Side-chain replacements in a minibinder against a Rerduovirus minor tail protein

The target was the minor tail protein from Rerduovirus.

Target sequence: MIESKSLGEVAGFEIEAGWIYDDVGPDFYGDEVYDDQTIEAYENNEWHFVVLIVEARFNGHVMGTAYLGGVEVGFFPGVAEPLDPLTNSDYLDDMIAEAVNSARTELQETITKGLEVLL

Starting binder sequence: SGEKRRLRAKLEELKAQIYEAWAEIKSELSDEAADRMLALMLEHTYYAAKLYGLSPEEVRARLEFLRQIYLLAKAAIEASKKLQ

The two are predicted to dock like this:
């Protein structure tokens, strides 16, 4: 991940959030959400279009993951502070829940397979 | 031999009880069922060691493996309770 941050522990898992660049990029043609100033700022690398990633770890192993593409990061026009989805984002609570639920499922499958080996 | 048949029967009985405890852990999120599963796995290891002639090293490896299963079960209970 290009940038990452520990979000502490949730439901017995260590939670880490980070991001990578979104290879698709923002849609400047389809919905008129981005004005000319915003497009220019993107082309000047003032803000980035990313995939936000949340990982739920148990004993250092990734047990669950959540992804969200199309997230804006950095100096986006019209905001007082740079956008930072790892610190202040409406997305994180739902993504954490998704990653934890995925981790719980993986734990159950791991236990089932372990019992098959042991017994 | 008669002894080996009895040991195999005991292992099958314990295996069934372990799976029953695991089902109870999944459905009821029961810490008591997790503790019971651990006790049953320890007993299973005891009889497996007698039947298969396991070395002390083999027993230790099995004990470590079942300890990991127990810890994963406790983690799964905690995670499931937090999602409710």
């Amino acid at each position: 991940m290009i940038e990452s941050k520990s979000l502490g522990e949730v439901a017995g898992f260590e939670i880490e959030a980070g991001w990578i660049y979104d290879d698709v990029g923002p849609d400047f043609y389809g919905d008129e959400v981005y004005d000319d100033q915003t497009i220019e700022a993107y082309e000047n690398n003032e803000w980035h279009f990313v995939v936000l990633i949340v990982e739920a770890r148990f004993n250092g192993h990734v047990m669950g993951t959540a992804y969200l593409g199309g997230v804006e990061v950095g100096f986006f026009p019209g905001v007082a502070e740079p956008l930072d989805p790892l610190t202040n984002s409406d997305y994180l609570d739902d993504m954490i829940a998704e990653a934890v639920n995925s981790a719980r499922t993986e734990l159950q499958e791991t236990i089932t397979k372990g019992l098959e080996v042991l017994l | 031999s008669g002894e080996k048949r009895r040991l195999r029967a005991k292992l099958e009985e314990l295996k069934a009880q372990i799976y029953e405890a695991w089902a109870e852990i999944k459905s009821e999120l029961s810490d008591e069922a997790a503790d019971r599963m651990l006790a049953l796995m320890l007993e299973h290891t005891y009889y497996a060691a007698k039947l298969y002639g396991l070395s002390p090293e083999e027993v230790r490896a099995r004990l470590e493996f079942l300890r990991q299963i127990y810890l994963l079960a406790k983690a799964a209970i905690e995670a499931s309770k937090k999602l409710q």

Every structure and binding outcome here was predicted by computation rather than measured.

The first design made the replacement K15F in binder helix 1, where lysine lay against the target's Leu119. In silico, affinity fell far below that of the parent, meaning the best design so far. The variant could not be placed reliably, so contacts offered no explanation.

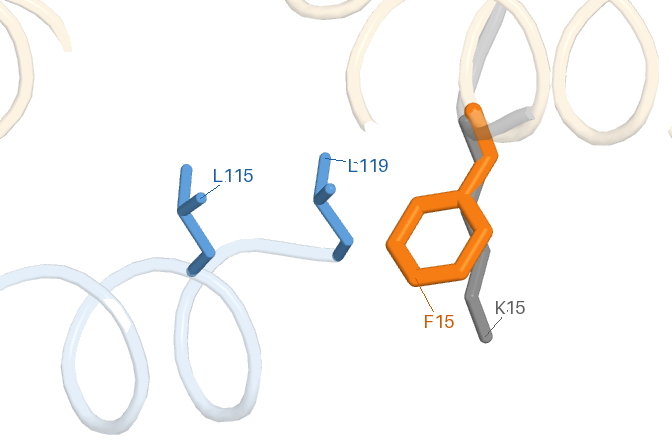
K15F overlaid on the parent's pose, with the old side chain gray, the new one orange, and target Leu115 and Leu119 blue. Throughout, dashed lines are the polar contacts of just the one model drawn; the text follows the consensus of the predictions, so the two can differ.

M41D replaced a helix 2 methionine that touched target Leu118. We would expect weaker binding than the parent's. No dependable pose emerged, but a charge beside leucine was plausibly costly.

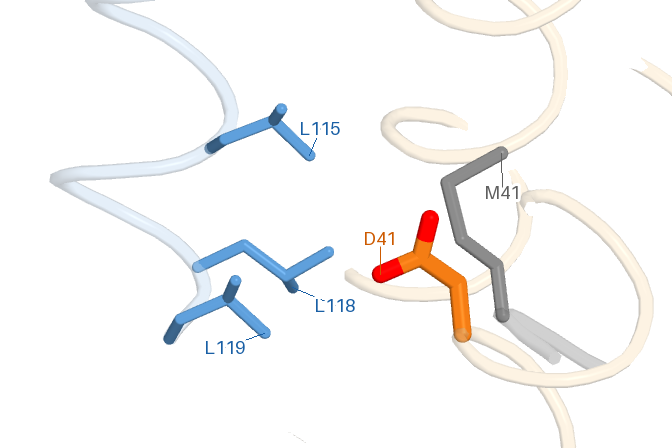
M41D with target Leu115, Leu118 and Leu119.

H44F changed a helix 2 histidine resting on target Leu119. With it installed, the binder was predicted to be about equivalent. Phenylalanine kept that contact, and binder Ile69 gained one with target Leu118. Either ring apparently served.

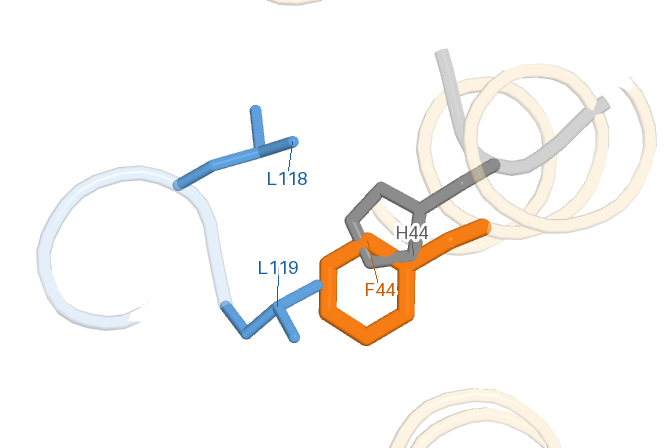
H44F with target Leu118 and Leu119.

The next design combined H44V with A79Q and L83T in helix 3. On the target, the histidine had touched Leu119, the alanine Phe13 and Arg104, and the leucine Val100 and Asn101. The computed verdict was strongly unfavorable. The pose was uncertain, and no single replacement could be blamed.

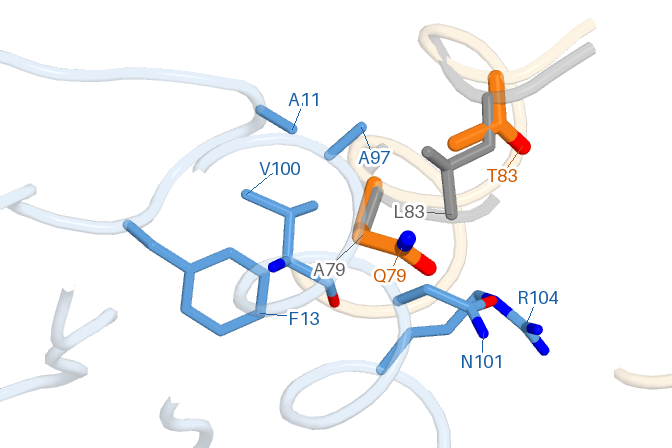
A79Q and L83T overlaid on the parent's pose, with target Phe13, Val100, Asn101 and Arg104.

A75Y enlarged a helix 3 alanine that met target Phe58. Modelled affinity was on par with the parent's. Tyrosine contacted target Gly12, Phe13, Phe58 and Leu107 and hydrogen-bonded to the backbone of the first two, while binder Ile69 reached target Leu118. The extra contacts brought no evident benefit.

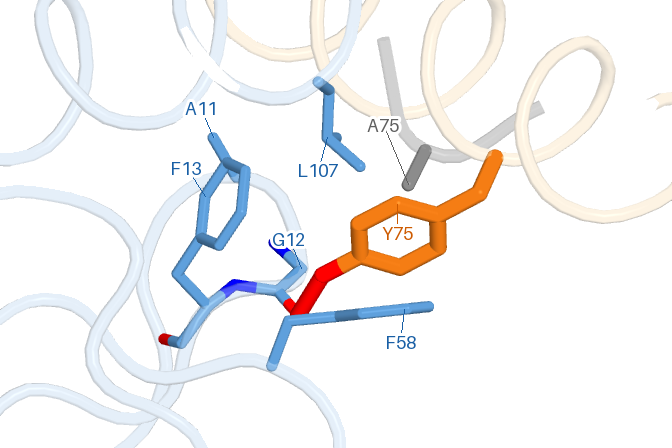
A75Y with target Gly12, Phe13, Phe58 and Leu107.

F65S removed a helix 3 ring that covered target Gly114, Val117 and Leu118. Expected binding stayed about level. Serine retained only target Leu118, which lost its contact with binder Met41 but gained a backbone hydrogen bond from binder Arg62, perhaps in compensation.

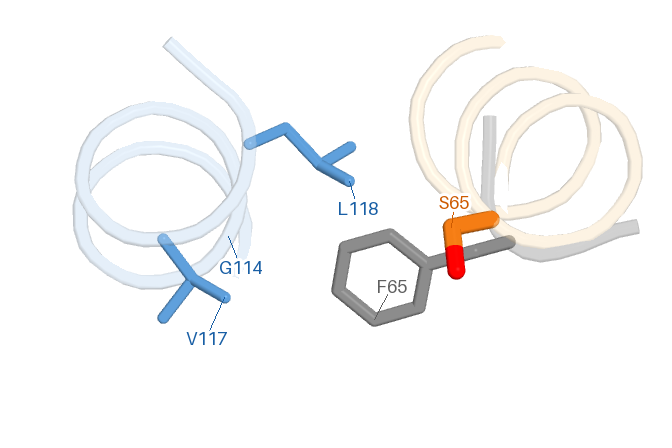
F65S with target Gly114, Val117 and Leu118.

A76F, still on the starting sequence, replaced a helix 3 alanine touching target Leu107. The result was predicted to be a far superior binder and became the parent. The ring spanned Arg104, Leu107 and Gln108 on the target helix, probably filling space that alanine left empty. Even polar residues such as arginine and glutamine offer carbon stems for nonpolar packing.

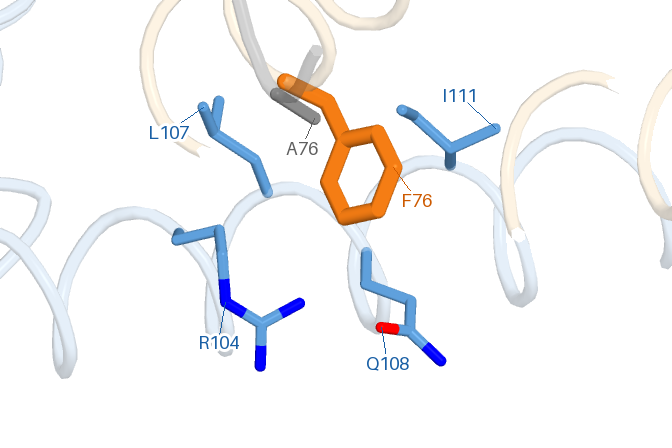
A76F with target Arg104, Leu107, Gln108 and Ile111.

L66A, L71T and E78T came together in helix 3. Leu66 had grazed target Leu118, Leu71 had grazed target Phe58, and Glu78 had rested on target Ala11. The predicted verdict was favorable, and all three were carried forward. Ala66 remained marginal, Thr71 settled against target Phe58, Thr78 kept target Ala11, and binder Arg62 gained target Leu118. The threonines may have fitted this surface better, though no replacement was tested alone.

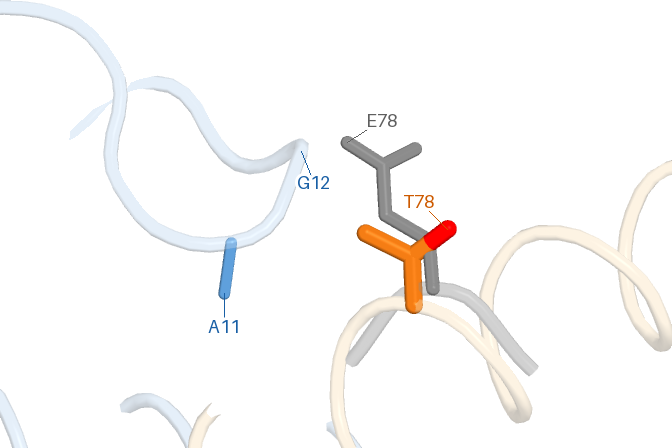
E78T with target Ala11 and Gly12.

R5E in helix 1 and L63Q in helix 3 changed residues without lasting target contacts, while the accompanying T71V changed the threonine on target Phe58. In silico, affinity roughly matched the parent's. Valine held the same contact, suggesting that the threonine hydroxyl was dispensable.

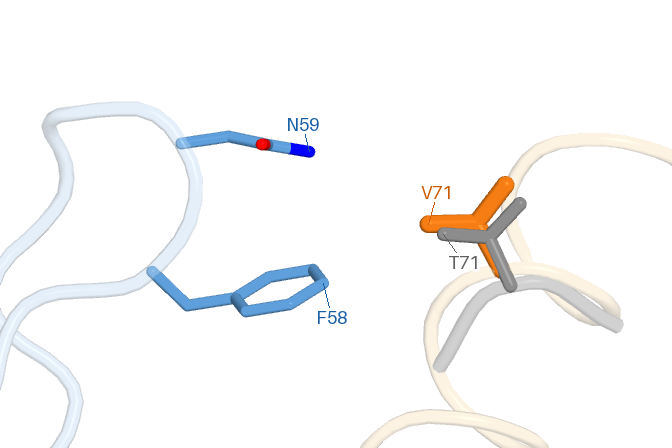
T71V with target Phe58 and Asn59.

L83F, near the end of helix 3, replaced a leucine lying on target Val100, Asn101 and Arg104. We would expect binding much like the parent's. Phenylalanine kept the first two contacts and lost the arginine, so its bulk seemed to add little.

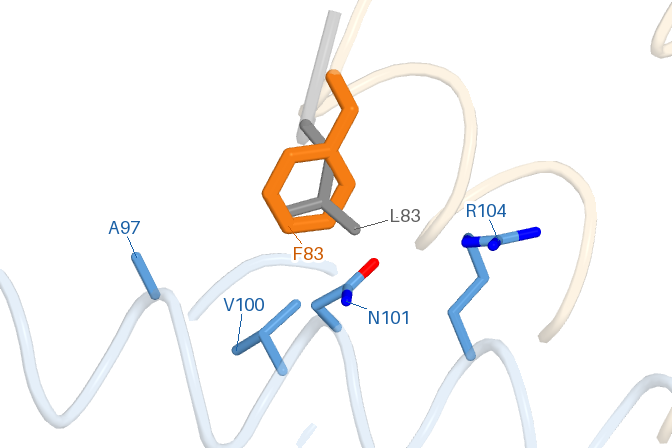
L83F with target Val100, Asn101 and Arg104.

K82A shortened the neighboring lysine, which touched target Ala11. With this replacement the binder was modelled as superior, and it became the parent. Alanine kept the same partner, so contacts did not explain the gain. Shedding a flexible, charged chain beside a nonpolar residue may have helped.

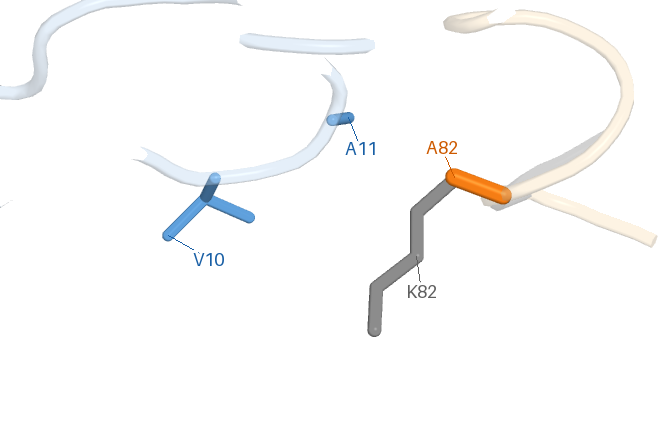
K82A with target Val10 and Ala11.

M37E altered a helix 2 methionine that only brushed target Leu115. The computed verdict was neutral. Glutamate was equally peripheral, which probably left its charge exposed to water.

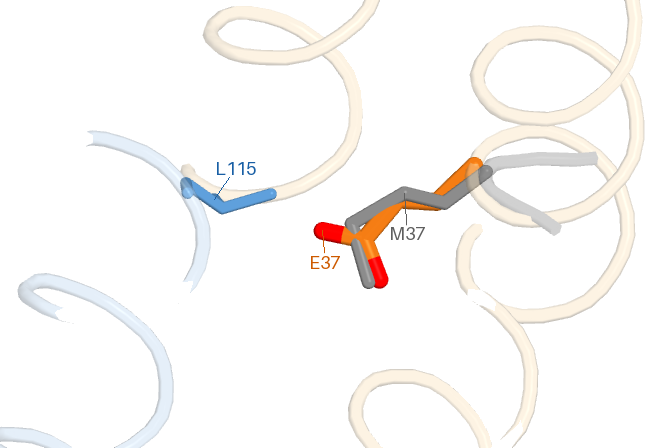
M37E with target Leu115.

A73V enlarged a helix 3 alanine just within reach of target Ile111. Predicted affinity stayed near the parent's. Valine made fuller contact with that isoleucine, and binder Met37 met target Leu115, but this added packing apparently mattered little.

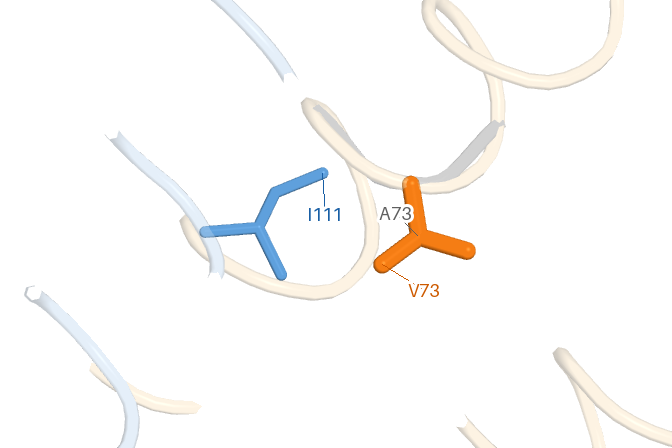
A73V with target Ile111.

L72M replaced a helix 3 leucine nestled among target Phe58, Leu107, Thr110 and Ile111. Binding was expected to be comparable to the parent's. Methionine kept all but Phe58, while binder Ala75 and Phe76 lost target Leu107. A nonpolar chain of similar size seemed sufficient.

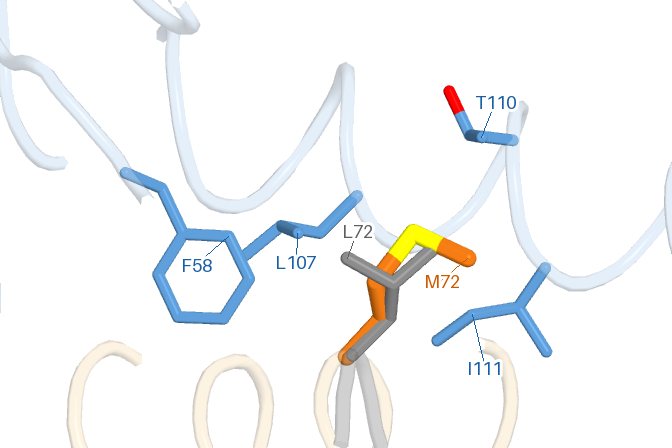
L72M with target Phe58, Leu107, Thr110 and Ile111.

F65L, T78I and A79V were combined along helix 3. On the target, the phenylalanine had covered Gly114, Val117 and Leu118, the threonine Ala11, and the alanine Phe13 and Arg104. With these installed, the binder was predicted to be inferior. Leu65 lost target Gly114, Ile78 only skimmed target Ala11, and Val79 kept both partners. Since even serine had been tolerated at 65, crowding at 78 or 79 was a plausible but unproven cause.

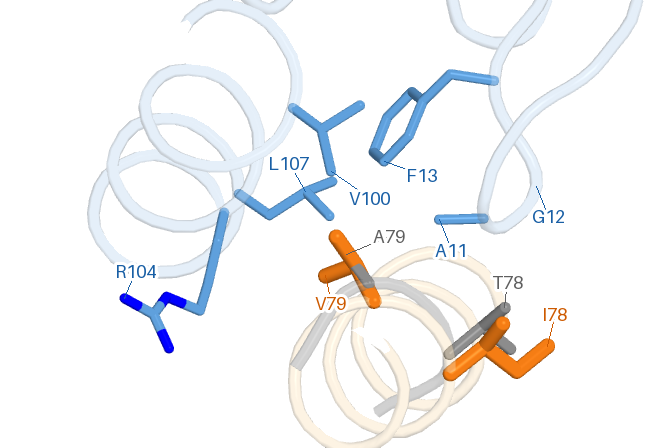
A79V and T78I with target Ala11, Phe13 and Arg104.

W22I in helix 1 came with A75V and A79I. The tryptophan had lain across target Gln108, Ile111 and Leu115 and hydrogen-bonded to target Thr112. Ala75 had touched target Phe58 and Leu107, and Ala79 target Phe13 and Arg104. The modelled verdict was strongly unfavorable. Ile22 retained only target Ile111 and Val75 only target Leu107, while Ile79 kept its partners. Binder Thr71 and Leu72 also lost target Phe58, and Thr78 lost target Ala11. Removing the large ring and wedging helix 3 away could both have contributed.

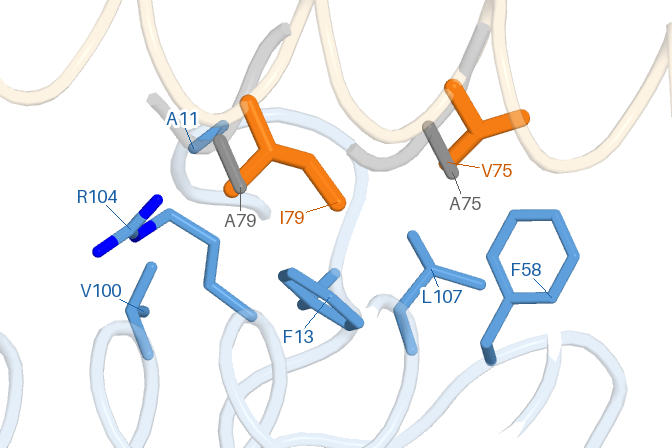
A79I and A75V with target Phe13, Phe58, Arg104 and Leu107.

The best design overall carried L66A, L71T, A76F, E78T and K82A. It had a confidently modelled interface and was predicted to bind far better than the starting design.

Final binder sequence: SGEKRRLRAKLEELKAQIYEAWAEIKSELSDEAADRMLALMLEHTYYAAKLYGLSPEEVRARLEFARQIYTLAKAFITASKALQ

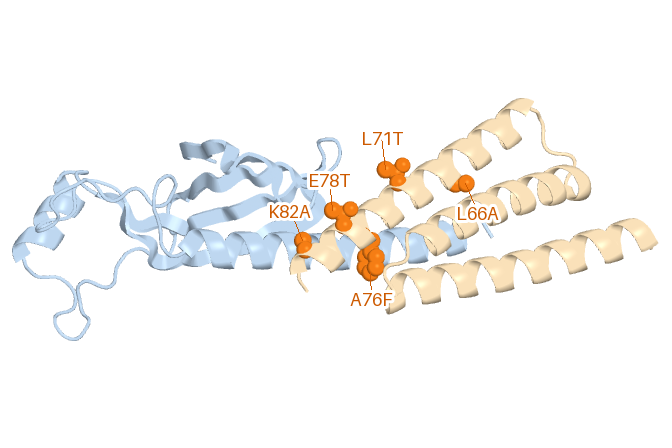
The final complex, with the target pale blue, the binder pale orange, and side chains that differ from the start as orange spheres.

The predictions favored a binder that laid mostly nonpolar side chains along the target's C-terminal helix and the adjacent Phe13 and Phe58. The clearest preference was for phenylalanine over alanine at binder position 76, against target Arg104, Leu107 and Gln108. Alanine was preferred to lysine at 82, and Ala66, Thr71 and Thr78 were favored as a group. Leucine or methionine served at 72, leucine or phenylalanine at 83, and histidine or phenylalanine at 44.

The predictions also favored keeping binder Lys15 and Met41 against the target's terminal leucines, and avoiding phenylalanine at 15 and aspartate at 41. Retaining binder Trp22, with its broad packing and hydrogen bond, and the small Ala79 looked prudent. Every design that enlarged position 79 fared worse, although neither position was changed alone. Extra contacts at binder positions 73 and 75 did not in themselves improve predicted binding.